The target is an AraC family transcriptional regulator from Conexibacter, possibly a single domain of it.

Target sequence: MQRPDTVHTRTQLYARAIEIVEREHGTQIEIDAVAARLTTSRRQLQRAFTEIGRTTFRRHLTAVRMANAARLLTDPSLTVGAVARRVGYSQQAQFAKSFRAHFGSLPSEYRRERIVVAVR

Starting antibody Fv, with heavy (HC) and light (LC) chains each numbered sequentially: VH: QVQLVQSGAEVKKPGASVKLSCKASGFTITDYWISWVRQAPGQGLEWMGEIAISYGIINYAQKFQGRVTITADTSTSTAYMELSSLRSEDTAVYYCARAPVPTDDQPDPPLNLDFDSWGQGTLVTVSS VL: DIQMTQSPSSLSASVGDKVTITCHASQGLIYAVAWYQQKPGKAPKPLIYAASNLESGVPSRFSGGGSGADYTLTISSLQPEDFATYYCQQLLGTPLTFGQGTKVEIK

Predicted complex (target, then binder):
Amino acid sequence: MQRPDTVHTRTQLYARAIEIVEREHGTQIEIDAVAARLTTSRRQLQRAFTEIGRTTFRRHLTAVRMANAARLLTDPSLTVGAVARRVGYSQQAQFAKSFRAHFGSLPSEYRRERIVVAVR
Amino acid sequence: QVQLVQSGAEVKKPGASVKLSCKASGFTITDYWISWVRQAPGQGLEWMGEIAISYGIINYAQKFQGRVTITADTSTSTAYMELSSLRSEDTAVYYCARAPVPTDDQPDPPLNLDFDSWGQGTLVTVSS
Amino acid sequence: DIQMTQSPSSLSASVGDKVTITCHASQGLIYAVAWYQQKPGKAPKPLIYAASNLESGVPSRFSGGGSGADYTLTISSLQPEDFATYYCQQLLGTPLTFGQGTKVEIK
């Protein structure tokens, strides 16, 4: 059984955590470090993601990384490898696998569909 | 076969309570969120709340806080929703629906987190 | 709470038409959007999860798109069985709000 003040507290905790993930997804962000910064435990932070976000910290981080990757792929000055590193992947093959799982196409295929061909 | 089978239609007077059931079969109820969604005649879908039994988590929409109680009985694989202090505007079809509770063990493909299975609905009529 | 605004609220179309329904959220959703089809007297049927992924058994004429706060459901060539009401839903966080619905009617 949940009390209303407990749900309110977890809502605030979740909101602050997703702000941190949005800003820092390109780094080696870890749930333990985020929990420490929010003066909470790993367990309480994971519970906030489950209860409020209906997801997990790791899944939310991956979703944020993929959303930002999709946005960055519209910039033709960035290689696919550069996009992968900017969103926190050290290996392009792992990035490509995750991207395909989330969007149904490889990053290069996704980019080709979205870049306006410049007239020269 | 994944099924959510709901209890039958109810007619209630204003001020009464109603308790609806949603029996799950074909899946392990404790692996899922069970949500309650209502639809007044000619109106859209309104999320009321949900339960995740394995986590001991119950969430209510603020509009229903204090009037709605969601429970579950794992021995019968049945979720319940009780709505008290009924008003005529509570006349609606009440649906239960499930969504998976995610884990960290497979983070890459996005989970299908939508309501992938719905009960048939229960009409509750509140007449003055 | 995250508000979901669907447009149009209704439309009339002919078999074979391309139909686009939009859903605007009060904040970005990170593709946490589902689409449902509902016919009179029936429970909603899931169509699209995670903004663009078809549910099993859903015809390929249905597609989902969008990003940020703005998402779309497209039916590329409307069929007689597609006359129904369509709902978007945000799944970023509780409360899990729906759009108000779009009724697609035969012209």

All structures and binding effects here are computed predictions; none are measured.

## HC P107R

HC Pro107, in CDR-H3, grazes target Arg58 and Thr62. Relative to the starting design, our first incumbent, P107R seems to leave predicted binding unaffected. The arginine finds no lasting partner, and we keep proline.

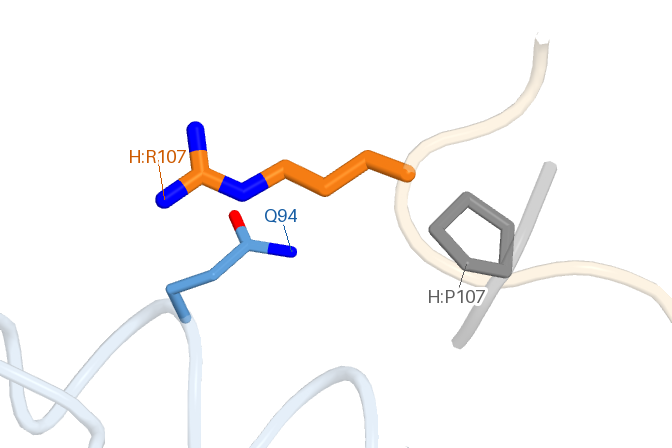
HC P107R near target Gln94, with the old binder overlaid on the new pose (old side chain gray, new orange, target blue). Dashes in these pictures mark polar contacts in a single prediction; the description keeps to bonds found in a majority of the models.

## HC T103H

The backbone of HC Thr103 hydrogen-bonds to target Arg59. If you make T103H, predicted binding stays put. Histidine only brushes target Thr56, but LC Asn53 gains a hydrogen bond to the target's His102 backbone, perhaps compensating. Threonine stays.

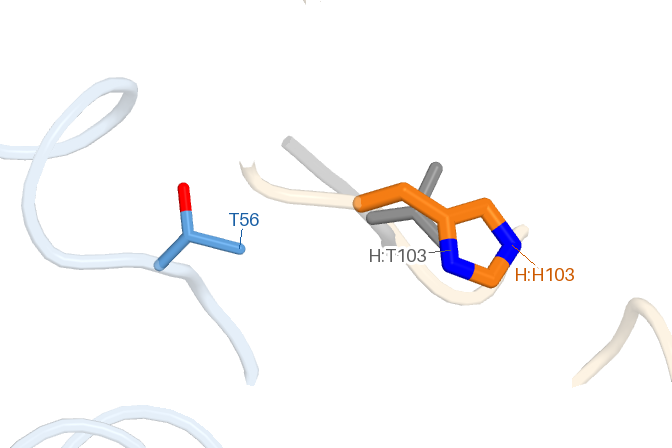
HC T103H with target Thr56.

## HC I58P

In CDR-H2, HC Ile58 makes a backbone hydrogen bond to target Gln2. With I58P, modelled binding holds steady. Proline loses that bond while other contacts reshuffle, suggesting it is dispensable. The incumbent stands.

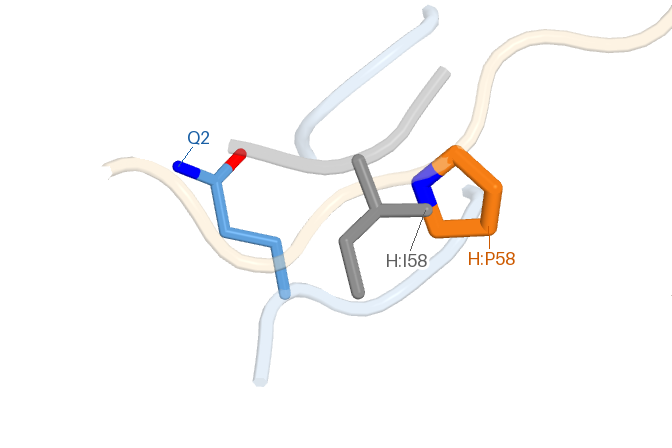
HC I58P with target Gln2.

## LC Y31V

LC Tyr31, in CDR-L1, rests against target Ala67 and Phe103. Benchmarked against the incumbent, Y31V comes out about equal in predicted binding. The smaller valine loses this hydrophobic patch, though a new salt bridge from HC Asp104 to target Arg59 may offset that. We keep tyrosine.

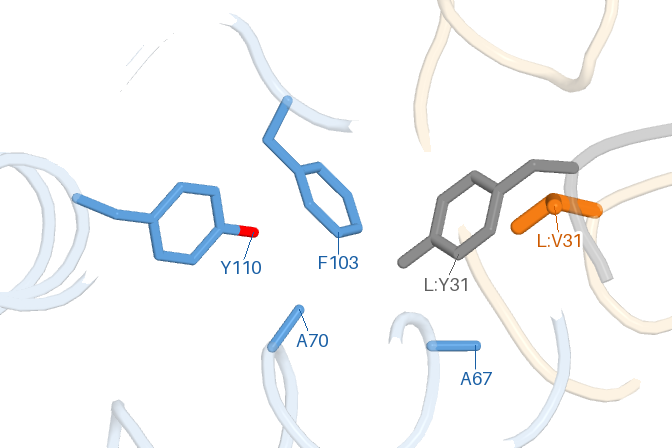
LC Y31V with target Ala67, Ala70, Phe103 and Tyr110.

## HC I57L

HC Ile57 lies against Thr50 and Glu51 on a target helix. I57L seems to diminish predicted affinity and is dropped. Leucine retains only Glu51. Branching farther from the backbone, it may fit less snugly while offering no polar interaction in return.

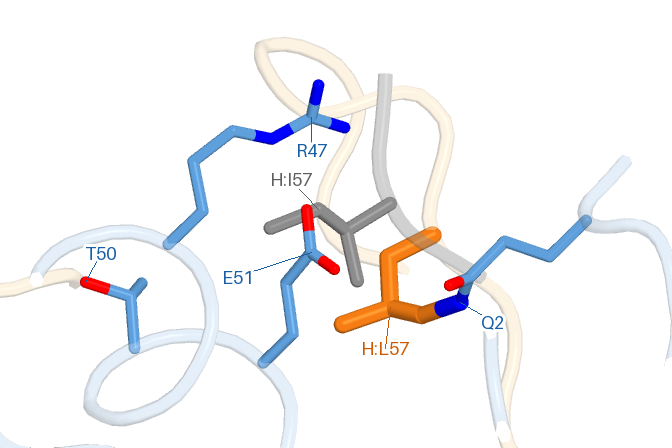
HC I57L with target Gln2, Arg47, Thr50 and Glu51.

## HC L111D

HC Leu111, in CDR-H3, sits at the edge of target Arg59. For L111D, we'd expect stronger binding, and it becomes the incumbent. Aspartate forms a salt bridge with Arg59, and HC Asp104 gains one with target Arg58. An acid probably suits this basic patch better than a loosely placed hydrocarbon.

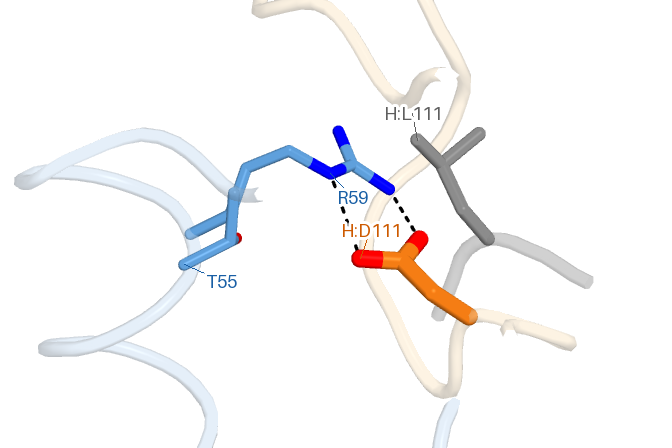
HC L111D with target Thr55 and Arg59.

## HC I57E, D104E and P109E

HC Ile57 contacts target Thr50 and Glu51, HC Asp104 engages target Thr56 and Arg58, and HC Pro109 leans on target Arg59 and Thr62. Together, the mutations strongly disfavor complex formation in the model and are discarded.

HC Glu57 pairs with target Arg10 but crowds the like-charged Glu51. HC Glu104 holds Thr56 yet loses the Arg58 salt bridge, and HC Glu109 trades proline's packing for a backbone hydrogen bond to Arg59. Any of these could contribute.

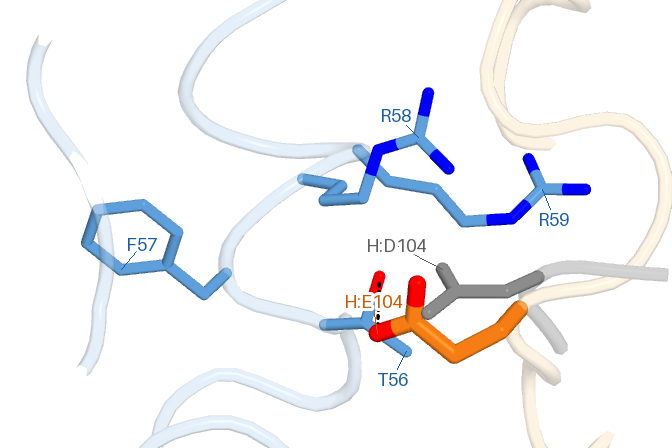
HC D104E with target Thr56, Phe57, Arg58 and Arg59.

## HC D111E

HC Asp111 forms a salt bridge with target Arg59. Make D111E, and predicted binding goes down. Glutamate hardly reaches Arg59, and the backbones of HC Gln106 and Pro107 lose their hydrogen bonds to it. The charge is unchanged, so side-chain length likely matters. Aspartate stays.

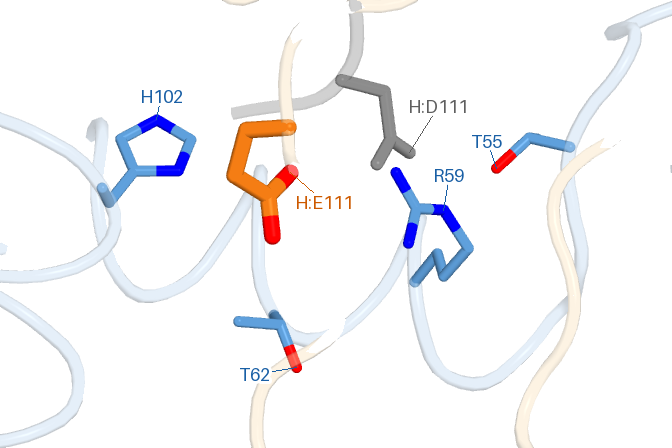
HC D111E with target Thr55, Arg59, Thr62 and His102.

## HC P109A

HC Pro109 nestles against target Arg59 and Thr62. With P109A, modelled binding deteriorates, so proline remains. Alanine's backbone bonds to Arg59, but the packing disappears, as does the bridge from HC Asp104 to target Arg58. Proline's rigid ring may hold CDR-H3 in a favorable shape.

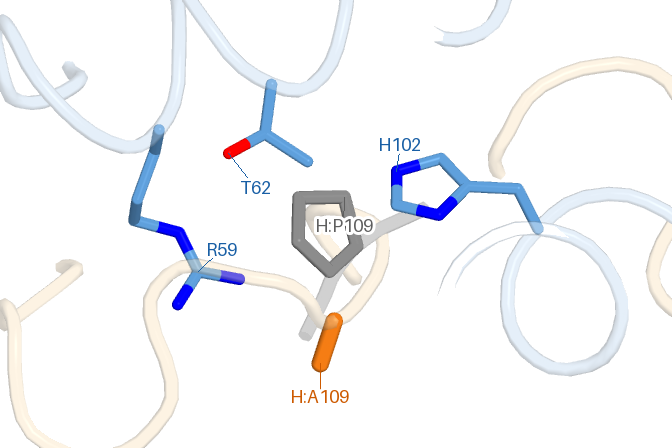
HC P109A with target Arg59, Thr62 and His102.

## HC N59R, HC L113Y and LC L96E

HC Asn59 hydrogen-bonds to the target's Glu51 backbone, HC Leu113 skims target Arg54, and LC Leu96 presses against that same arginine. This variant falls far below the incumbent in predicted binding and is rejected. No reliable binding pose emerges, so contacts cannot tell us which mutation is responsible.

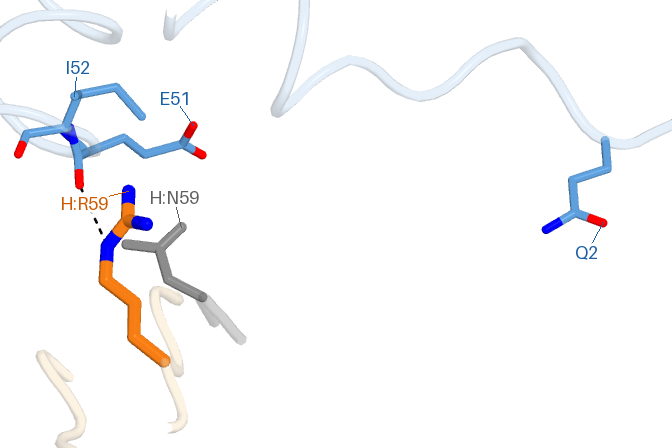
HC N59R with target Gln2, Glu51 and Ile52.

## HC I57H

HC Ile57 sits against target Thr50 and Glu51. I57H seems to leave predicted affinity intact. Like leucine, histidine keeps Glu51 and loses Thr50, but it adds a hydrogen bond to target Gln2, which may make up the difference. We keep isoleucine.

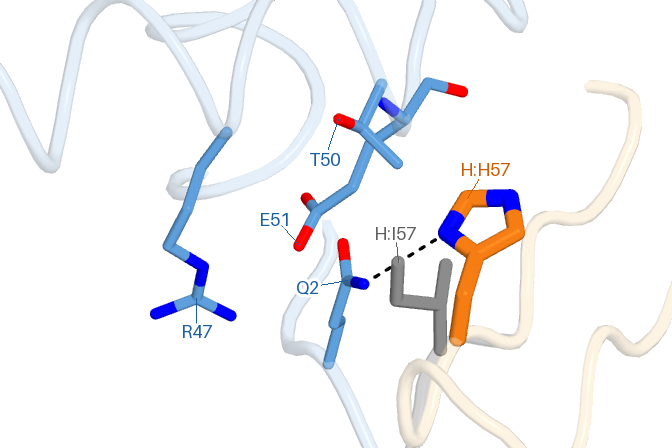
HC I57H with target Gln2, Arg47, Thr50 and Glu51.

## HC G56N, I58L and P110I

HC Gly56 grazes target Arg47, the HC Ile58 backbone bonds to target Gln2, and HC Pro110 rests on target His102. We'd expect this variant to bind more weakly than the incumbent, which stands.

HC Asn56 still just grazes Arg47, HC Leu58 loses Gln2, and HC Ile110 keeps His102 while adding a backbone bond to target Arg59. HC Asp104 loses its bridge to target Arg58, a plausible cost that we cannot assign to one mutation.

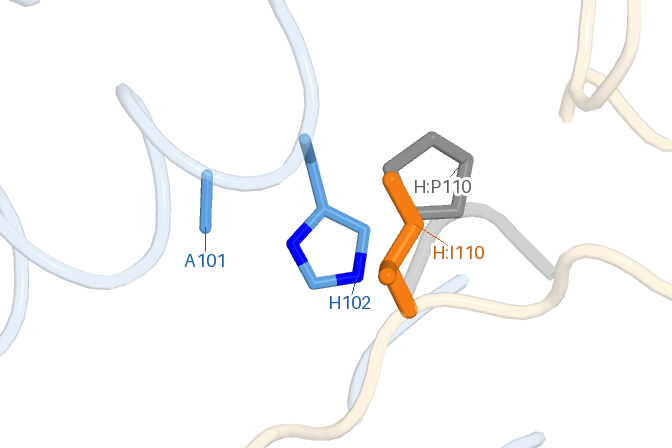
HC P110I with target Ala101 and His102.

## HC I58N

HC Ile58 meets target Gln2 through its backbone. I58N seems to leave modelled complex formation unaffected and is not adopted. Asparagine keeps the bond, so this side chain apparently matters little. HC Ile57 also loses target Thr50 without penalty, so that contact alone may not explain the I57L result.

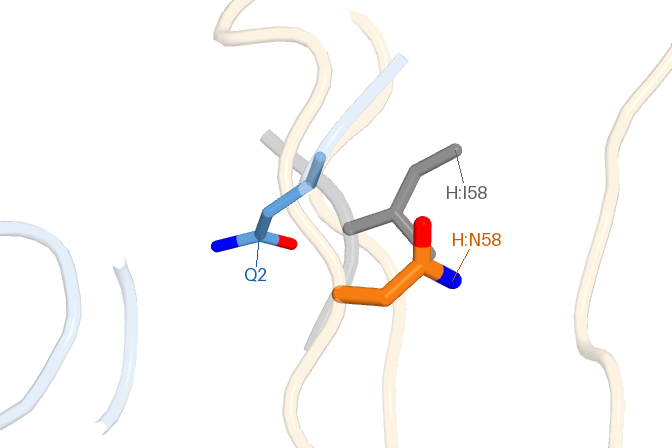
HC I58N with target Gln2.

## HC N59T

HC Asn59, in CDR-H2, hydrogen-bonds to the target's Glu51 backbone. If you make N59T, predicted binding goes up, giving a new incumbent. Threonine gives up that bond and only brushes target Gln2 and Glu51. The contacts do not explain the gain.

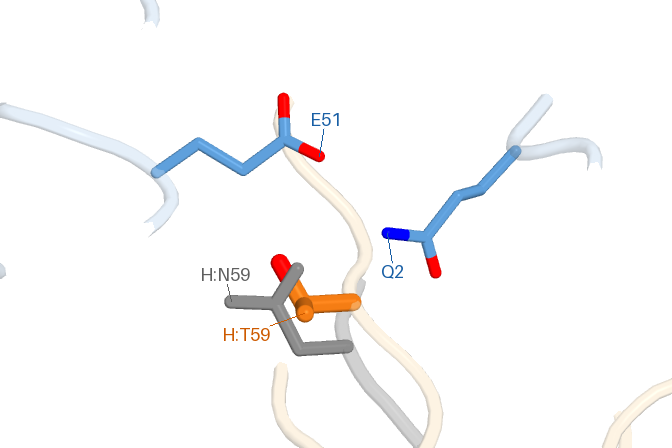
HC N59T with target Gln2 and Glu51.

## HC P102L, HC N112K and LC N53R

HC Pro102 lies against target Arg54 and Thr55, while HC Asn112 and LC Asn53 have no persistent target partner. With all three mutations, modelled binding improves, and this variant becomes the incumbent.

HC Leu102 makes only glancing contacts, and HC Lys112 remains unengaged. LC Arg53, in CDR-L2, hydrogen-bonds to the backbone of target Ala101 and His102. A long, positive side chain suits the carbonyls exposed near a helix end, but no variant isolates its contribution.

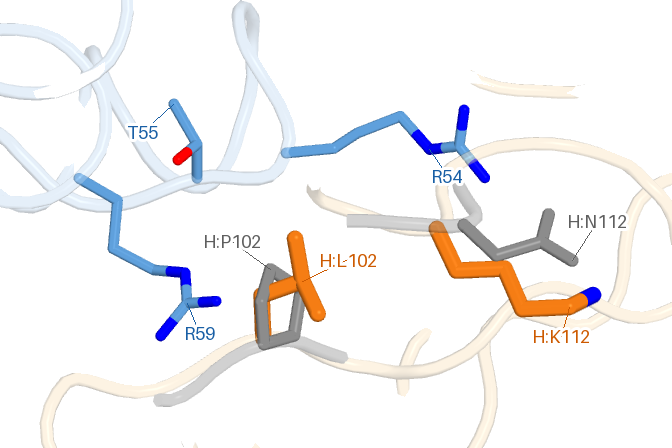
HC P102L and N112K with target Arg54, Thr55 and Arg59.

## HC F115L

HC Phe115 has only marginal contact with target Arg54. Benchmarked against the incumbent, F115L is about level in predicted binding. Leucine loses that contact, which probably contributes little. Phenylalanine stays.

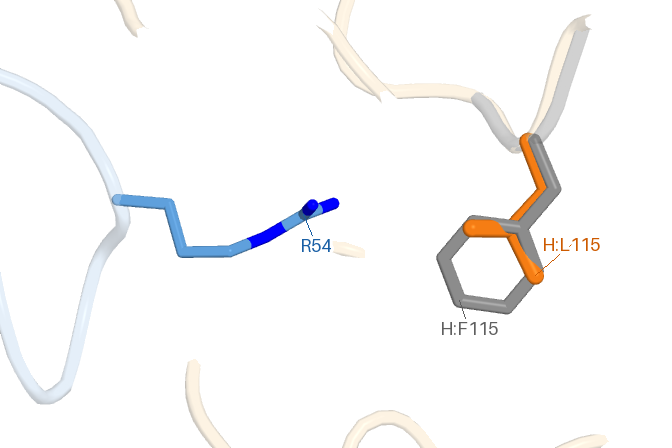
HC F115L with target Arg54.

## HC W33D

HC Trp33, in CDR-H1, lies against target Thr50 and Arg54. W33D seems to diminish predicted affinity sharply and is discarded. The model finds no dependable pose. Although aspartate could in principle pair with Arg54, it probably cannot replace the broad aromatic surface.

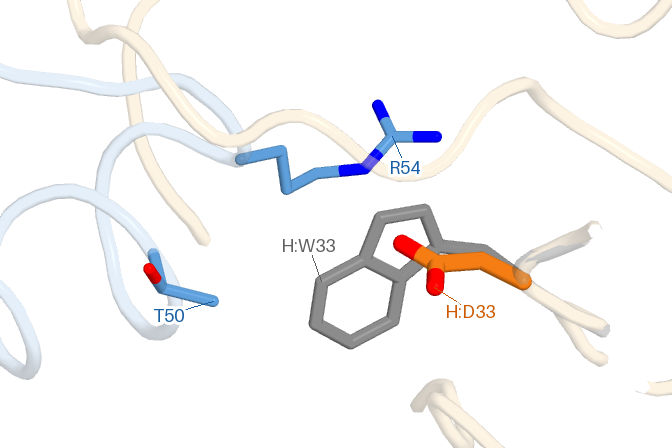
HC W33D with target Thr50 and Arg54, the variant overlaid on the earlier design's pose.

## What the predictions favor

The best design carries HC N59T, P102L, L111D and N112K, plus LC N53R. It has a confidently modelled interface and is predicted to bind far better than the start.

Final sequence: VH: QVQLVQSGAEVKKPGASVKLSCKASGFTITDYWISWVRQAPGQGLEWMGEIAISYGIITYAQKFQGRVTITADTSTSTAYMELSSLRSEDTAVYYCARAPVLTDDQPDPPDKLDFDSWGQGTLVTVSS VL: DIQMTQSPSSLSASVGDKVTITCHASQGLIYAVAWYQQKPGKAPKPLIYAASRLESGVPSRFSGGGSGADYTLTISSLQPEDFATYYCQQLLGTPLTFGQGTKVEIK

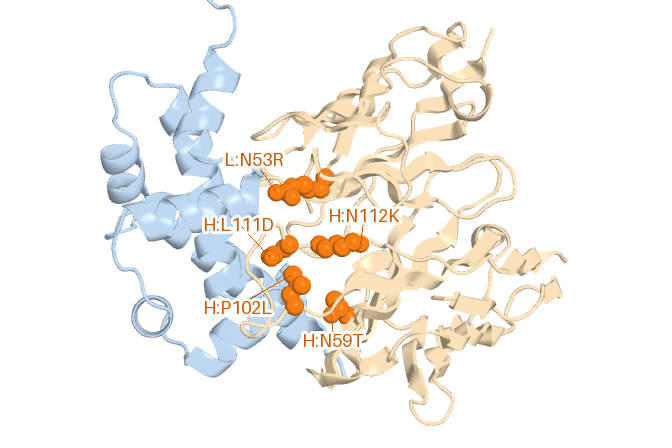
The final complex, with the target pale blue, the binder pale orange and the mutated side chains as orange spheres.

At target Arg58 and Arg59, the predictions favor short acids. HC Asp104 and Asp111 supply the salt bridges, supported by CDR-H3 backbone hydrogen bonds and, probably, the rigidity of HC Pro109.

Around target Thr50 and Arg54, they favor an aromatic residue at HC 33. HC Tyr55 and LC Leu96 add packing, and HC Glu50 pairs with Arg54, though none of these three is tested alone. Nearby, HC 57 takes isoleucine or histidine, and HC 59 prefers threonine to asparagine.

LC Ile30 and Tyr31 cover the hydrophobic patch at target Ala67 and Phe103, although valine is tolerated at LC 31. LC Arg53 offers hydrogen-bond donors to the target's Ala101 and His102 backbone, with its benefit seen only in combination. HC 58, 103, 107 and 115 tolerate the single substitutions tried.

The predictions argue against aspartate at HC 33, leucine at HC 57, alanine at HC 109 and glutamate at HC 111. They also caution against adding acids indiscriminately, particularly beside target Glu51: a charge seems to help only when it is well placed.